# Side-chain variants of a minibinder against a molybdopterin synthase sulfur carrier subunit

The starting design was a largely helical minibinder of 84 residues, and how it sat on its target could not be predicted with confidence. The target was the sulfur carrier subunit of molybdopterin synthase from Actinomycetes.

Target sequence: MGATVFLPQALQADSGGVAKVDIPLGDGGTLPLSGVLDELASRHPRLNQRIRDEQGRLRRFVNVYVDSDECRALSGLDTPVTNGSEVRVMPSVAGG

Starting design: PVSEKNRKEFVKFIQKENKEAMKLVFKYFFPKYPVKEVLDPKIKEEFLNLLANFSFEDLKDVFAVHGGISDKEFDELFKKFKNQ

A model of the two together, with the target as the first chain:
Amino acid sequence: MGATVFLPQALQADSGGVAKVDIPLGDGGTLPLSGVLDELASRHPRLNQRIRDEQGRLRRFVNVYVDSDECRALSGLDTPVTNGSEVRVMPSVAGG
Amino acid sequence: PVSEKNRKEFVKFIQKENKEAMKLVFKYFFPKYPVKEVLDPKIKEEFLNLLANFSFEDLKDVFAVHGGISDKEFDELFKKFKNQ
């Protein structure tokens, strides 16, 4: 049980070549998105460097979706992630 | 914030010093063009003008997300630019 983090092809060189990473949350478990990303970072630290800056904040040109909503439209890194949720990391086009 | 002139010169410096990172950034911003069309002087100038509108903080994030360049590597690259 847990959440699944999906990675586009452009990021897969930094995930050991995998397109998705399963993040355990435990039975009935919930983690904030930051906790999901922390577990991802423990397995793939180079991937984390592309997603978050040195202060642990999401970089401007990456969007992270929890199911169908980009996290900044929710609670950002505090957004709860539950069992069966899909987390998608998407490099974005220029924000301007 | 870095002046527009310094941004343009920094972008040209990066293009000269790290062509692979610039190809990735070009592919991201101009996905409709084949990479070899980036060598067309008109397209290249349009690309450089687009990048000149980014702050250095924005460029750092672009290189990290799309180029795989760590913040430390970017800072070292910027220091090389300033020392020329």
């Amino acid at each position: 049980m847990g959440a699944t983090v999906f990675l586009p092809q452009a990021l897969q060189a930094d995930s050991g070549g995998v397109a998705k990473v399963d993040i355990p949350l435990g039975d009935g478990g919930t983690l904030p998105l930051s906790g999901v990303l922390d577990e991802l970072a423990s397995r793939h630290p180079r991937l984390n460097q592309r997603i978050r800056d040195e202060q642990g904040r999401l970089r401007r040109f990456v969007n992270v979706y929890v199911d169908s909503d980009e996290c900044r439209a929710l609670s950002g890194l505090d957004t709860p992630v539950t069992n069966g949720s899909e987390v998608r990391v998407m490099p974005s086009v220029a924000g301007g | 914030p870095v002046s527009e002139k310094n941004r343009k010169e920094f972008v040209k410096f990066i293009q000269k010093e790290n062509k692979e990172a610039m190809k990735l950034v070009f592919k991201y911003f101009f996905p409709k063009y084949p990479v070899k069309e980036v060598l067309d002087p008109k397209i290249k100038e349009e690309f450089l003008n687009l990048l000149a509108n980014f702050s250095f903080e924005d460029l750092k994030d672009v290189f990290a997300v799309h180029g795989g360049i760590s913040d430390k590597e970017f800072d070292e690259l910027f220091k090389k630019f300033k020392n020329q």

All structures and binding effects described here were computed, so laboratory measurements might tell a different story. Each variant was made from the best design available at that point, called the template, and was compared with it.

## Helices 2 and 5

The edit V65→W, in binder helix 5, had a negative predicted effect and was dropped. It replaced a small branched side chain with a bulky indole, but neither design had a reliable placement on the target, so contacts could not explain the difference.

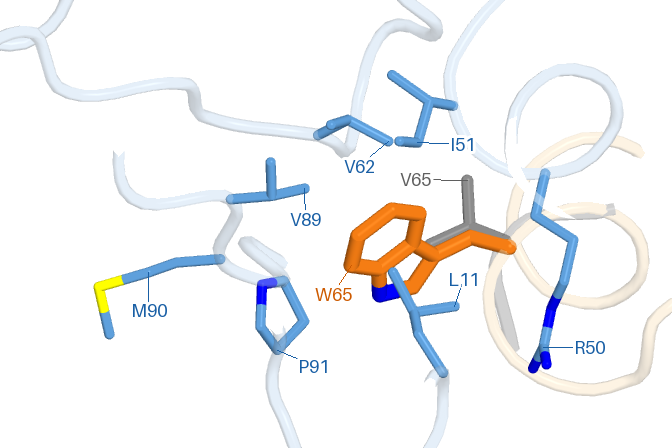
V65→W near target L11, R50, V62 and P91, with the old side chain in gray, the new one in orange and target residues in blue. These views use one predicted model apiece and draw its polar contacts as dashes; the discussion ignores those that don't recur across predictions.

For F29→Y, in helix 2, the predicted effect was strongly positive. The binder now took up a defined position, in which Y29 lay against target V93 and formed a hydrogen bond to its backbone. Tyrosine differs from phenylalanine only by a hydroxyl, which suggested that this directional bond helped to fix the binder along the target's C-terminal tail. The variant became the template.

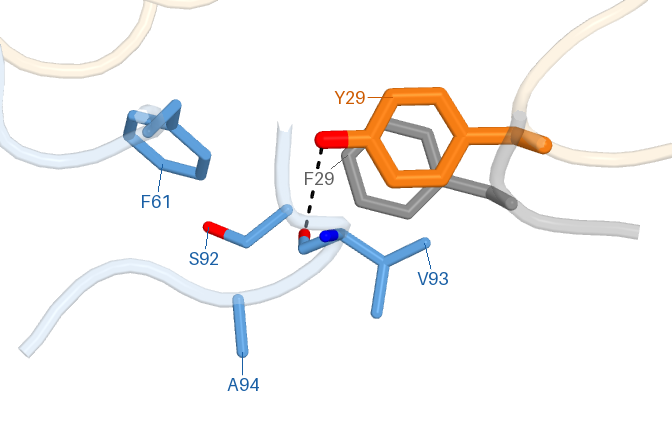
F29→Y beside target F61, S92, V93 and A94.

## The surface around target F61

F54→L, in the loop before helix 5, gave a negative predicted effect and was not kept. Binder F54 had rested against target F61, whereas leucine only grazed target A94. Binder V65 gained a contact with target V62, but Y29 lost its hydrogen bond to the tail. Contact between the two aromatic rings may have helped to keep the neighbouring residues aligned.

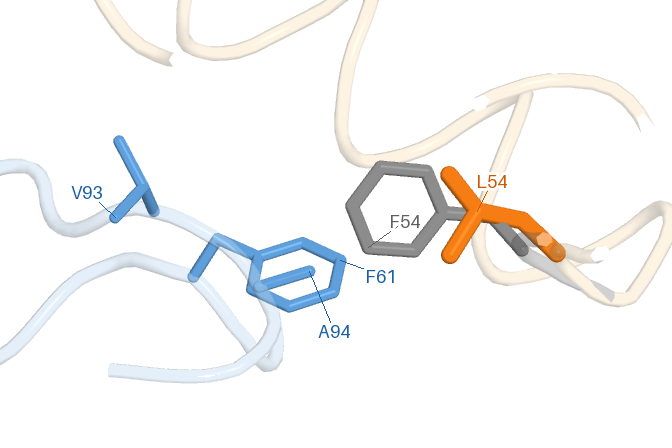
F54→L with target F61, V93 and A94.

The predicted effect of V62→T in binder helix 5 was also negative, and the template stood. Threonine touched target F61 as valine had, but brought a polar hydroxyl to a nonpolar ring, probably a poorer match. Binder F54 shifted from target F61 to A94, and binder V65 picked up target V62. Hydrogen bonds from binder Y29 and D61 to the backbone of target V93 and R60, respectively, disappeared.

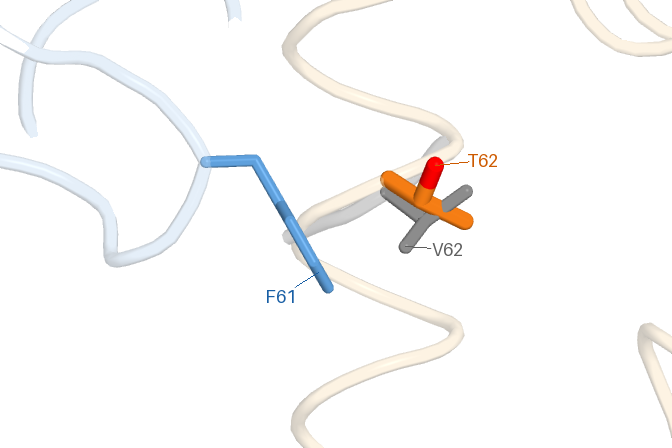
Binder edit V62→T next to target F61.

## Helix 2 and the target's tail

With Y28→A, the predicted effect was positive. The tyrosine had lain along target P91, S92 and V93 and hydrogen-bonded to the backbone of the first two, while alanine hardly reached V93. The bond from binder D61 to the backbone of target R60 was lost too. These losses did not explain the gain, although a large ring may have been awkward to accommodate beside the tail. A28 was carried forward.

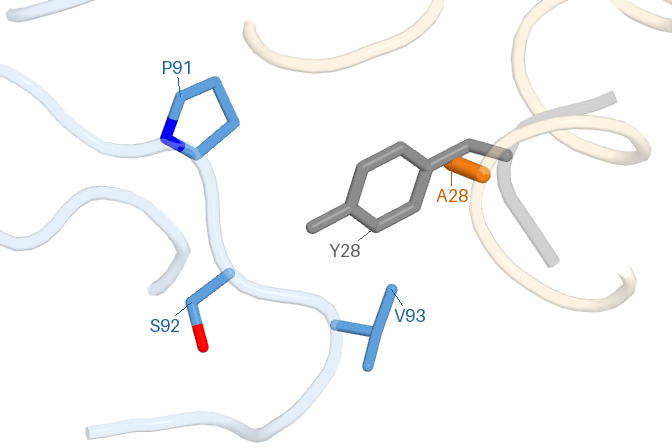
Y28→A alongside target P91, S92 and V93.

## Helices 5 and 6 and the target's charged loop

The combination N6→E + D40→N + V62→I had a positive predicted effect, and all three edits entered the template. Binder positions 6, in helix 1, and 40, in a loop, made no lasting contact with the target before or after. Isoleucine kept the contact that valine had made with target F61. Its extra carbon may have improved the fit against the ring, but no variant separated the three contributions.

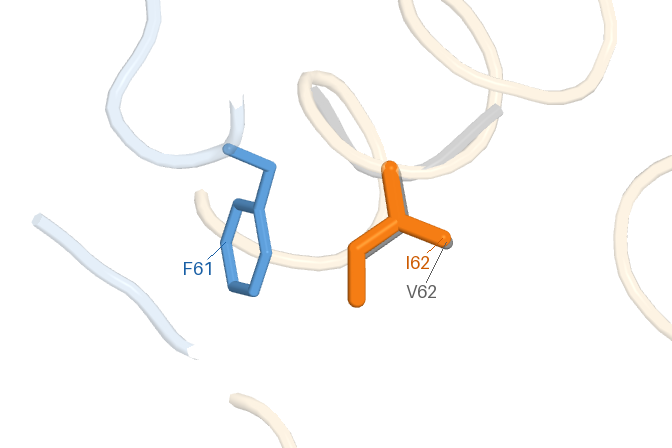
Binder edit V62→I against target F61.

D71→H, in helix 6, was strongly negative in its predicted effect and was rejected. The aspartate had formed a salt bridge with target R59, despite lying against the like-charged target E54. With histidine, the binder could no longer be placed reliably. A mostly neutral ring was presumably no substitute for a carboxylate beside the arginine.

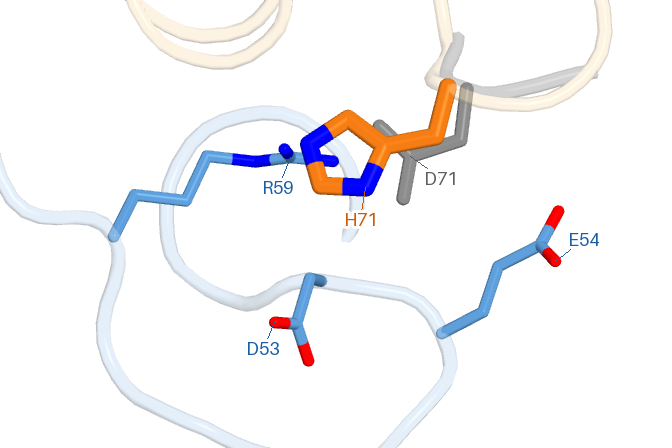
D71→H laid onto the template's pose, near target D53, E54 and R59.

A large negative predicted effect followed from F54→I + D58→P + V65→M, leaving the template unchanged. Binder I54 lost hold of target F61. In helix 5, P58 touched target R60 and F61 but could not replace the aspartate's salt bridge to R60, which paired with binder D61 instead. M65 reached target L11 and retained V62, P91 and the backbone hydrogen bond to R50, yet left R59 and F61. Binder H66 lost its own bond to target R50. Any of the three edits could have contributed.

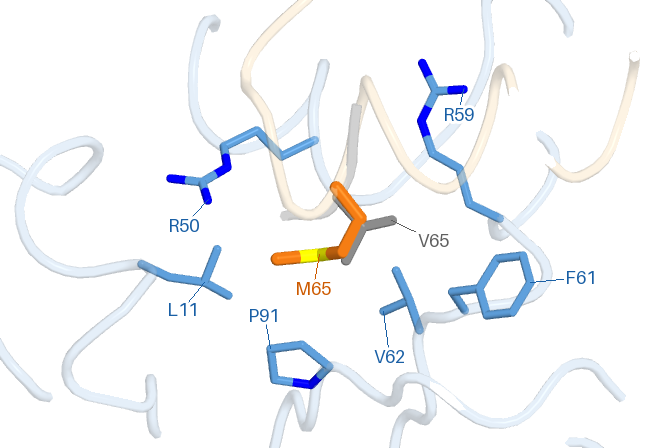
V65→M among target L11, R50, R59, F61, V62 and P91.

For A28→V + A64→D + G68→Y, the predicted effect was again strongly negative, and none of the edits was kept. In the template, binder A64 in helix 5 sat against target R59, while A28 and the loop residue G68 only brushed target V93 and R50, respectively. The variant had no dependable pose. Enlarging three small residues may have crowded the interface, and replacing glycine may have strained the loop, but the cause was unresolved.

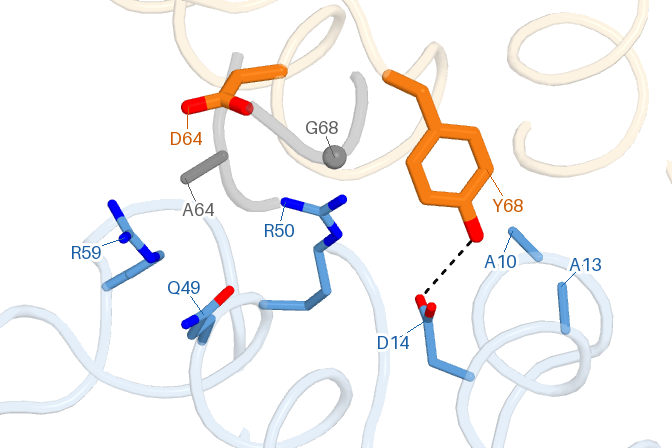
A64→D and G68→Y, with target residues including Q49, R50 and R59.

D71→E produced a strongly negative predicted effect, so aspartate stayed. Glutamate preserved the salt bridge with target R59, added packing against it and remained close to target E54. The contacts therefore offered no clear reason for so large a change. Possibly the longer side chain balanced attraction to R59 and repulsion from E54 less well.

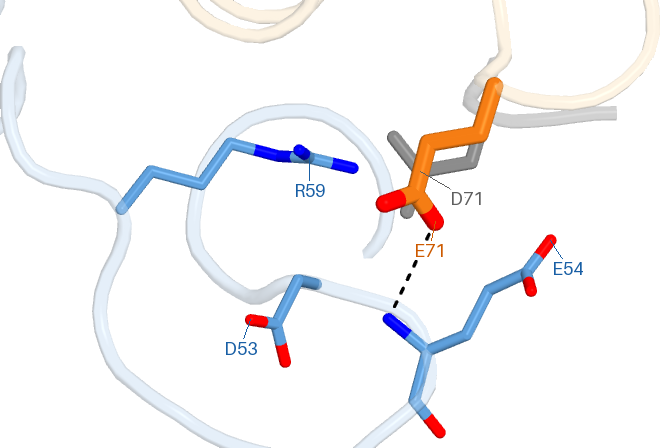
D71→E with target D53, E54 and R59.

The same exchange in helix 5, D61→E, had an essentially neutral predicted effect. Both acids lay against target R59 and F61 and formed a salt bridge with R59. Glutamate added a hydrogen bond to the backbone of target R60 but also approached the negative charge of target D53, and the two changes may have cancelled. The template retained D61.

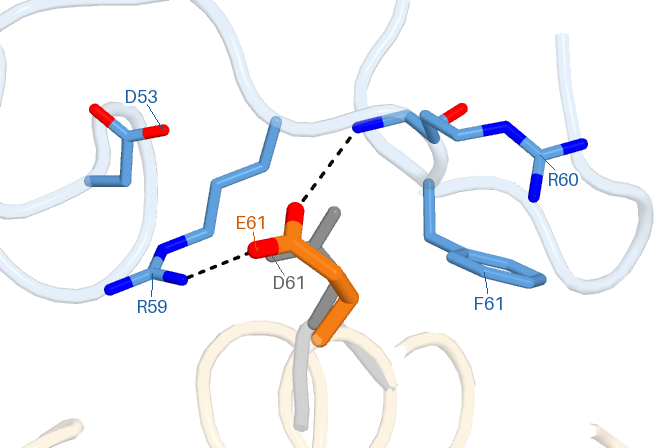
D61→E near target D53, R59, R60 and F61.

## The surface around target P91 and V93

Together, P1→M + A28→F + F54→Y had a negative predicted effect and were set aside. Binder residue 1 had no steady contact in either form. F28 spread over target P91, S92 and V93, where alanine had made almost no contact, and Y54 kept target F61 while adding a hydrogen bond to the V93 backbone. More contacts thus did not make a better design, although this variant alone could not show which edit was costly.

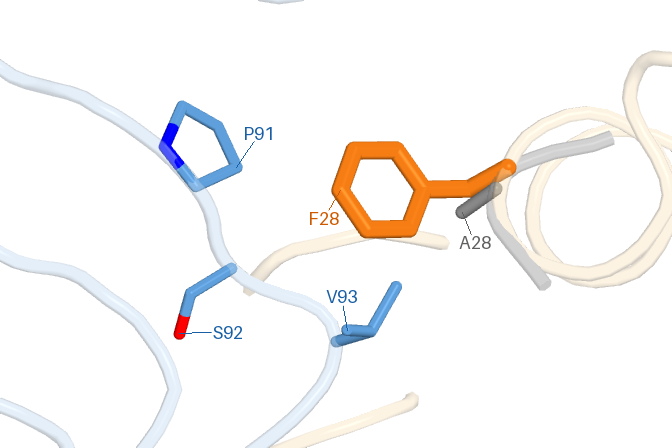
A28→F, one of the combined edits, beside target P91, S92 and V93.

The predicted effect of H66→Y, in helix 5, was negative. Histidine had touched target P91, hydrogen-bonded to the backbone of S92 and used its own backbone to bond to R50. Tyrosine kept all of these, and added packing against target S92 and V93 and a hydrogen bond to the V93 backbone. Nothing in those contacts accounted for the decline, though the tail may have accommodated the larger ring poorly. H66 remained in the template.

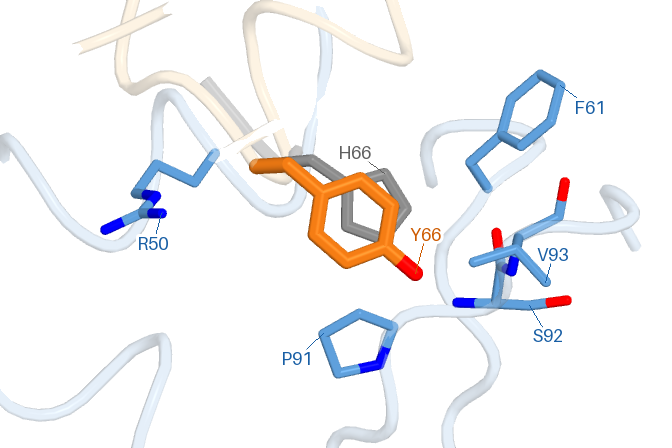
H66→Y with target R50, F61, P91, S92 and V93.

Y29→R + L39→E + F54→Q carried a large negative predicted effect and was discarded. Binder R29 only skimmed target V93 and A94, without the tyrosine's hydrogen bond, and Q54 left target F61 for a glancing contact with G95. Position 39, in helix 3, had no regular target contact either way. Binder D58 gained packing against target R60, but H66 lost its bond to R50. Replacing two interface rings with flexible polar chains was a plausible cause, though an effect of E39 on the fold could not be excluded.

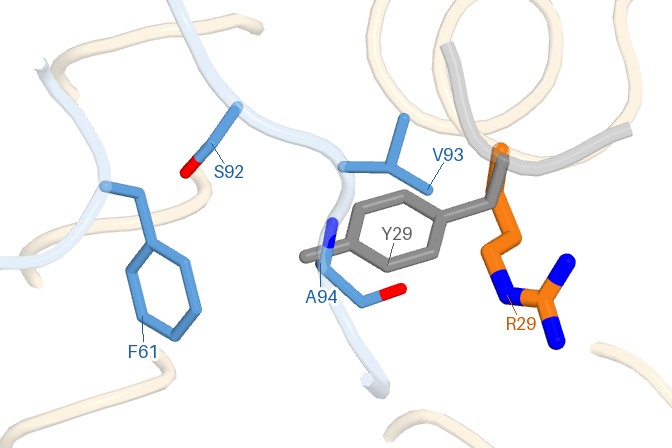
Y29→R near target F61, S92, V93 and A94.

With Y29→L + A64→D + H66→T, the predicted effect was strongly negative, and the template was retained. No trustworthy pose emerged. Leucine lacked the hydroxyl available to Y29 for bonding to target V93, threonine was probably too short to reach target S92 as histidine had, and aspartate added bulk and charge where alanine had met target R59. Both variants containing A64→D fared badly, but that edit was never tested alone.

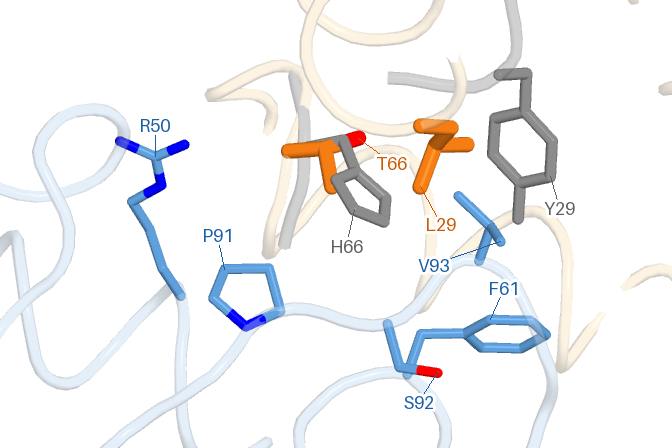
H66→T and Y29→L laid onto the template's pose, with target R50, F61, P91, S92 and V93.

The single edit V65→D had a strongly negative predicted effect and was not adopted. In the template, the valine was nested among target R59, F61, V62 and P91, with its backbone hydrogen-bonded to R50. Aspartate left the binder without a settled position, probably because burying a charge in this largely nonpolar site was costly.

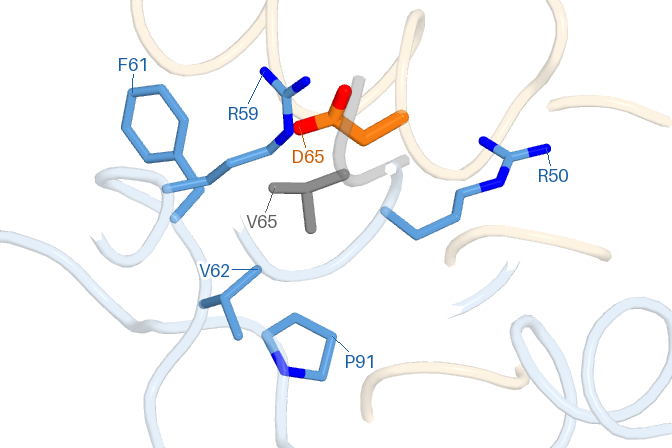
V65→D among target R50, R59, F61, V62 and P91.

Made on its own, A28→F gave a negative predicted effect, and alanine was kept. The ring again covered target P91, S92 and V93, in place of alanine's faint contact with V93. Both tyrosine and phenylalanine had now ranked below alanine, which suggested that aromatic bulk at this position cost more than its contacts returned.

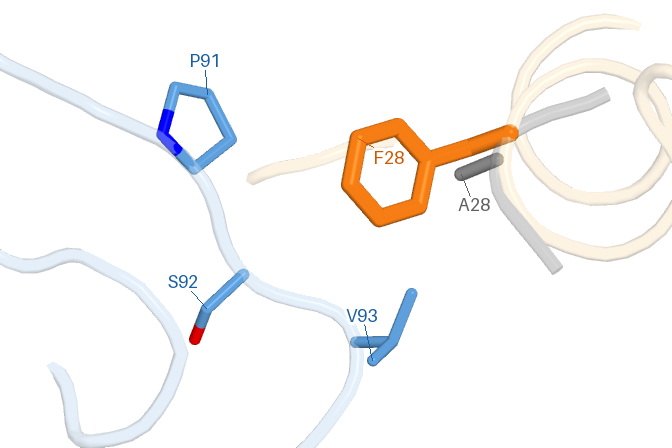
A28→F alongside target P91, S92 and V93.

## Helix 6 and target R59

For D71→Q, the predicted effect was strongly negative, and the template did not change. The neutral amide could not reproduce the aspartate's salt bridge with target R59, and the binder's placement became uncertain. Taken with the histidine and glutamate variants, this implied that the site depended on both a negative charge and a short side chain.

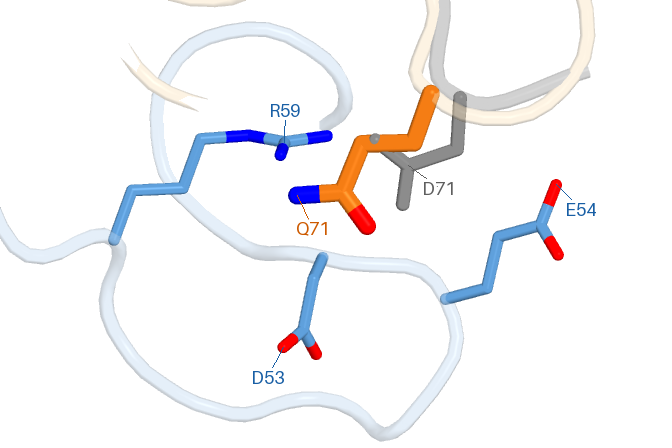
D71→Q laid onto the template's pose, beside target D53, E54 and R59.

## The interface as a whole

The best design carried N6→E + Y28→A + F29→Y + D40→N + V62→I. It ranked far above the starting design, and its interface was predicted with confidence.

Final design: PVSEKERKEFVKFIQKENKEAMKLVFKAYFPKYPVKEVLNPKIKEEFLNLLANFSFEDLKDIFAVHGGISDKEFDELFKKFKNQ

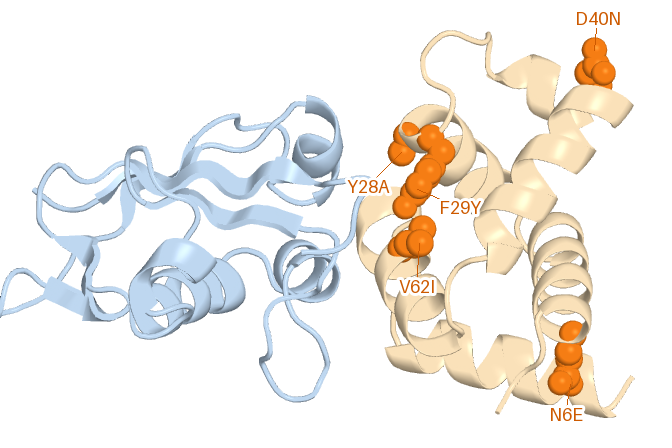
The whole final complex, with the target in pale blue, the binder in pale orange and side chains that differ from the start as orange spheres.

The predictions favored a nonpolar center, with binder F54 and I62 against target F61 and a compact V65 among target R59, F61, V62 and P91. Along the target's tail, they favored tyrosine at binder position 29 and histidine at 66, each hydrogen-bonded to the backbone, with a small alanine at 28. Acidic side chains completed the modelled interface: binder D58 paired with target R60, while D61 and D71 paired with target R59, against which binder A64 also rested. Position 61 accepted either acid, whereas position 71 tolerated none of the tested replacements for aspartate.

The predictions disfavored aromatic rings at binder position 28, tyrosine at 66, leucine at 54, threonine at 62, and either aspartate or tryptophan at 65. Overall, predicted binding benefited more from side chains of suitable size and chemistry than from additional contacts.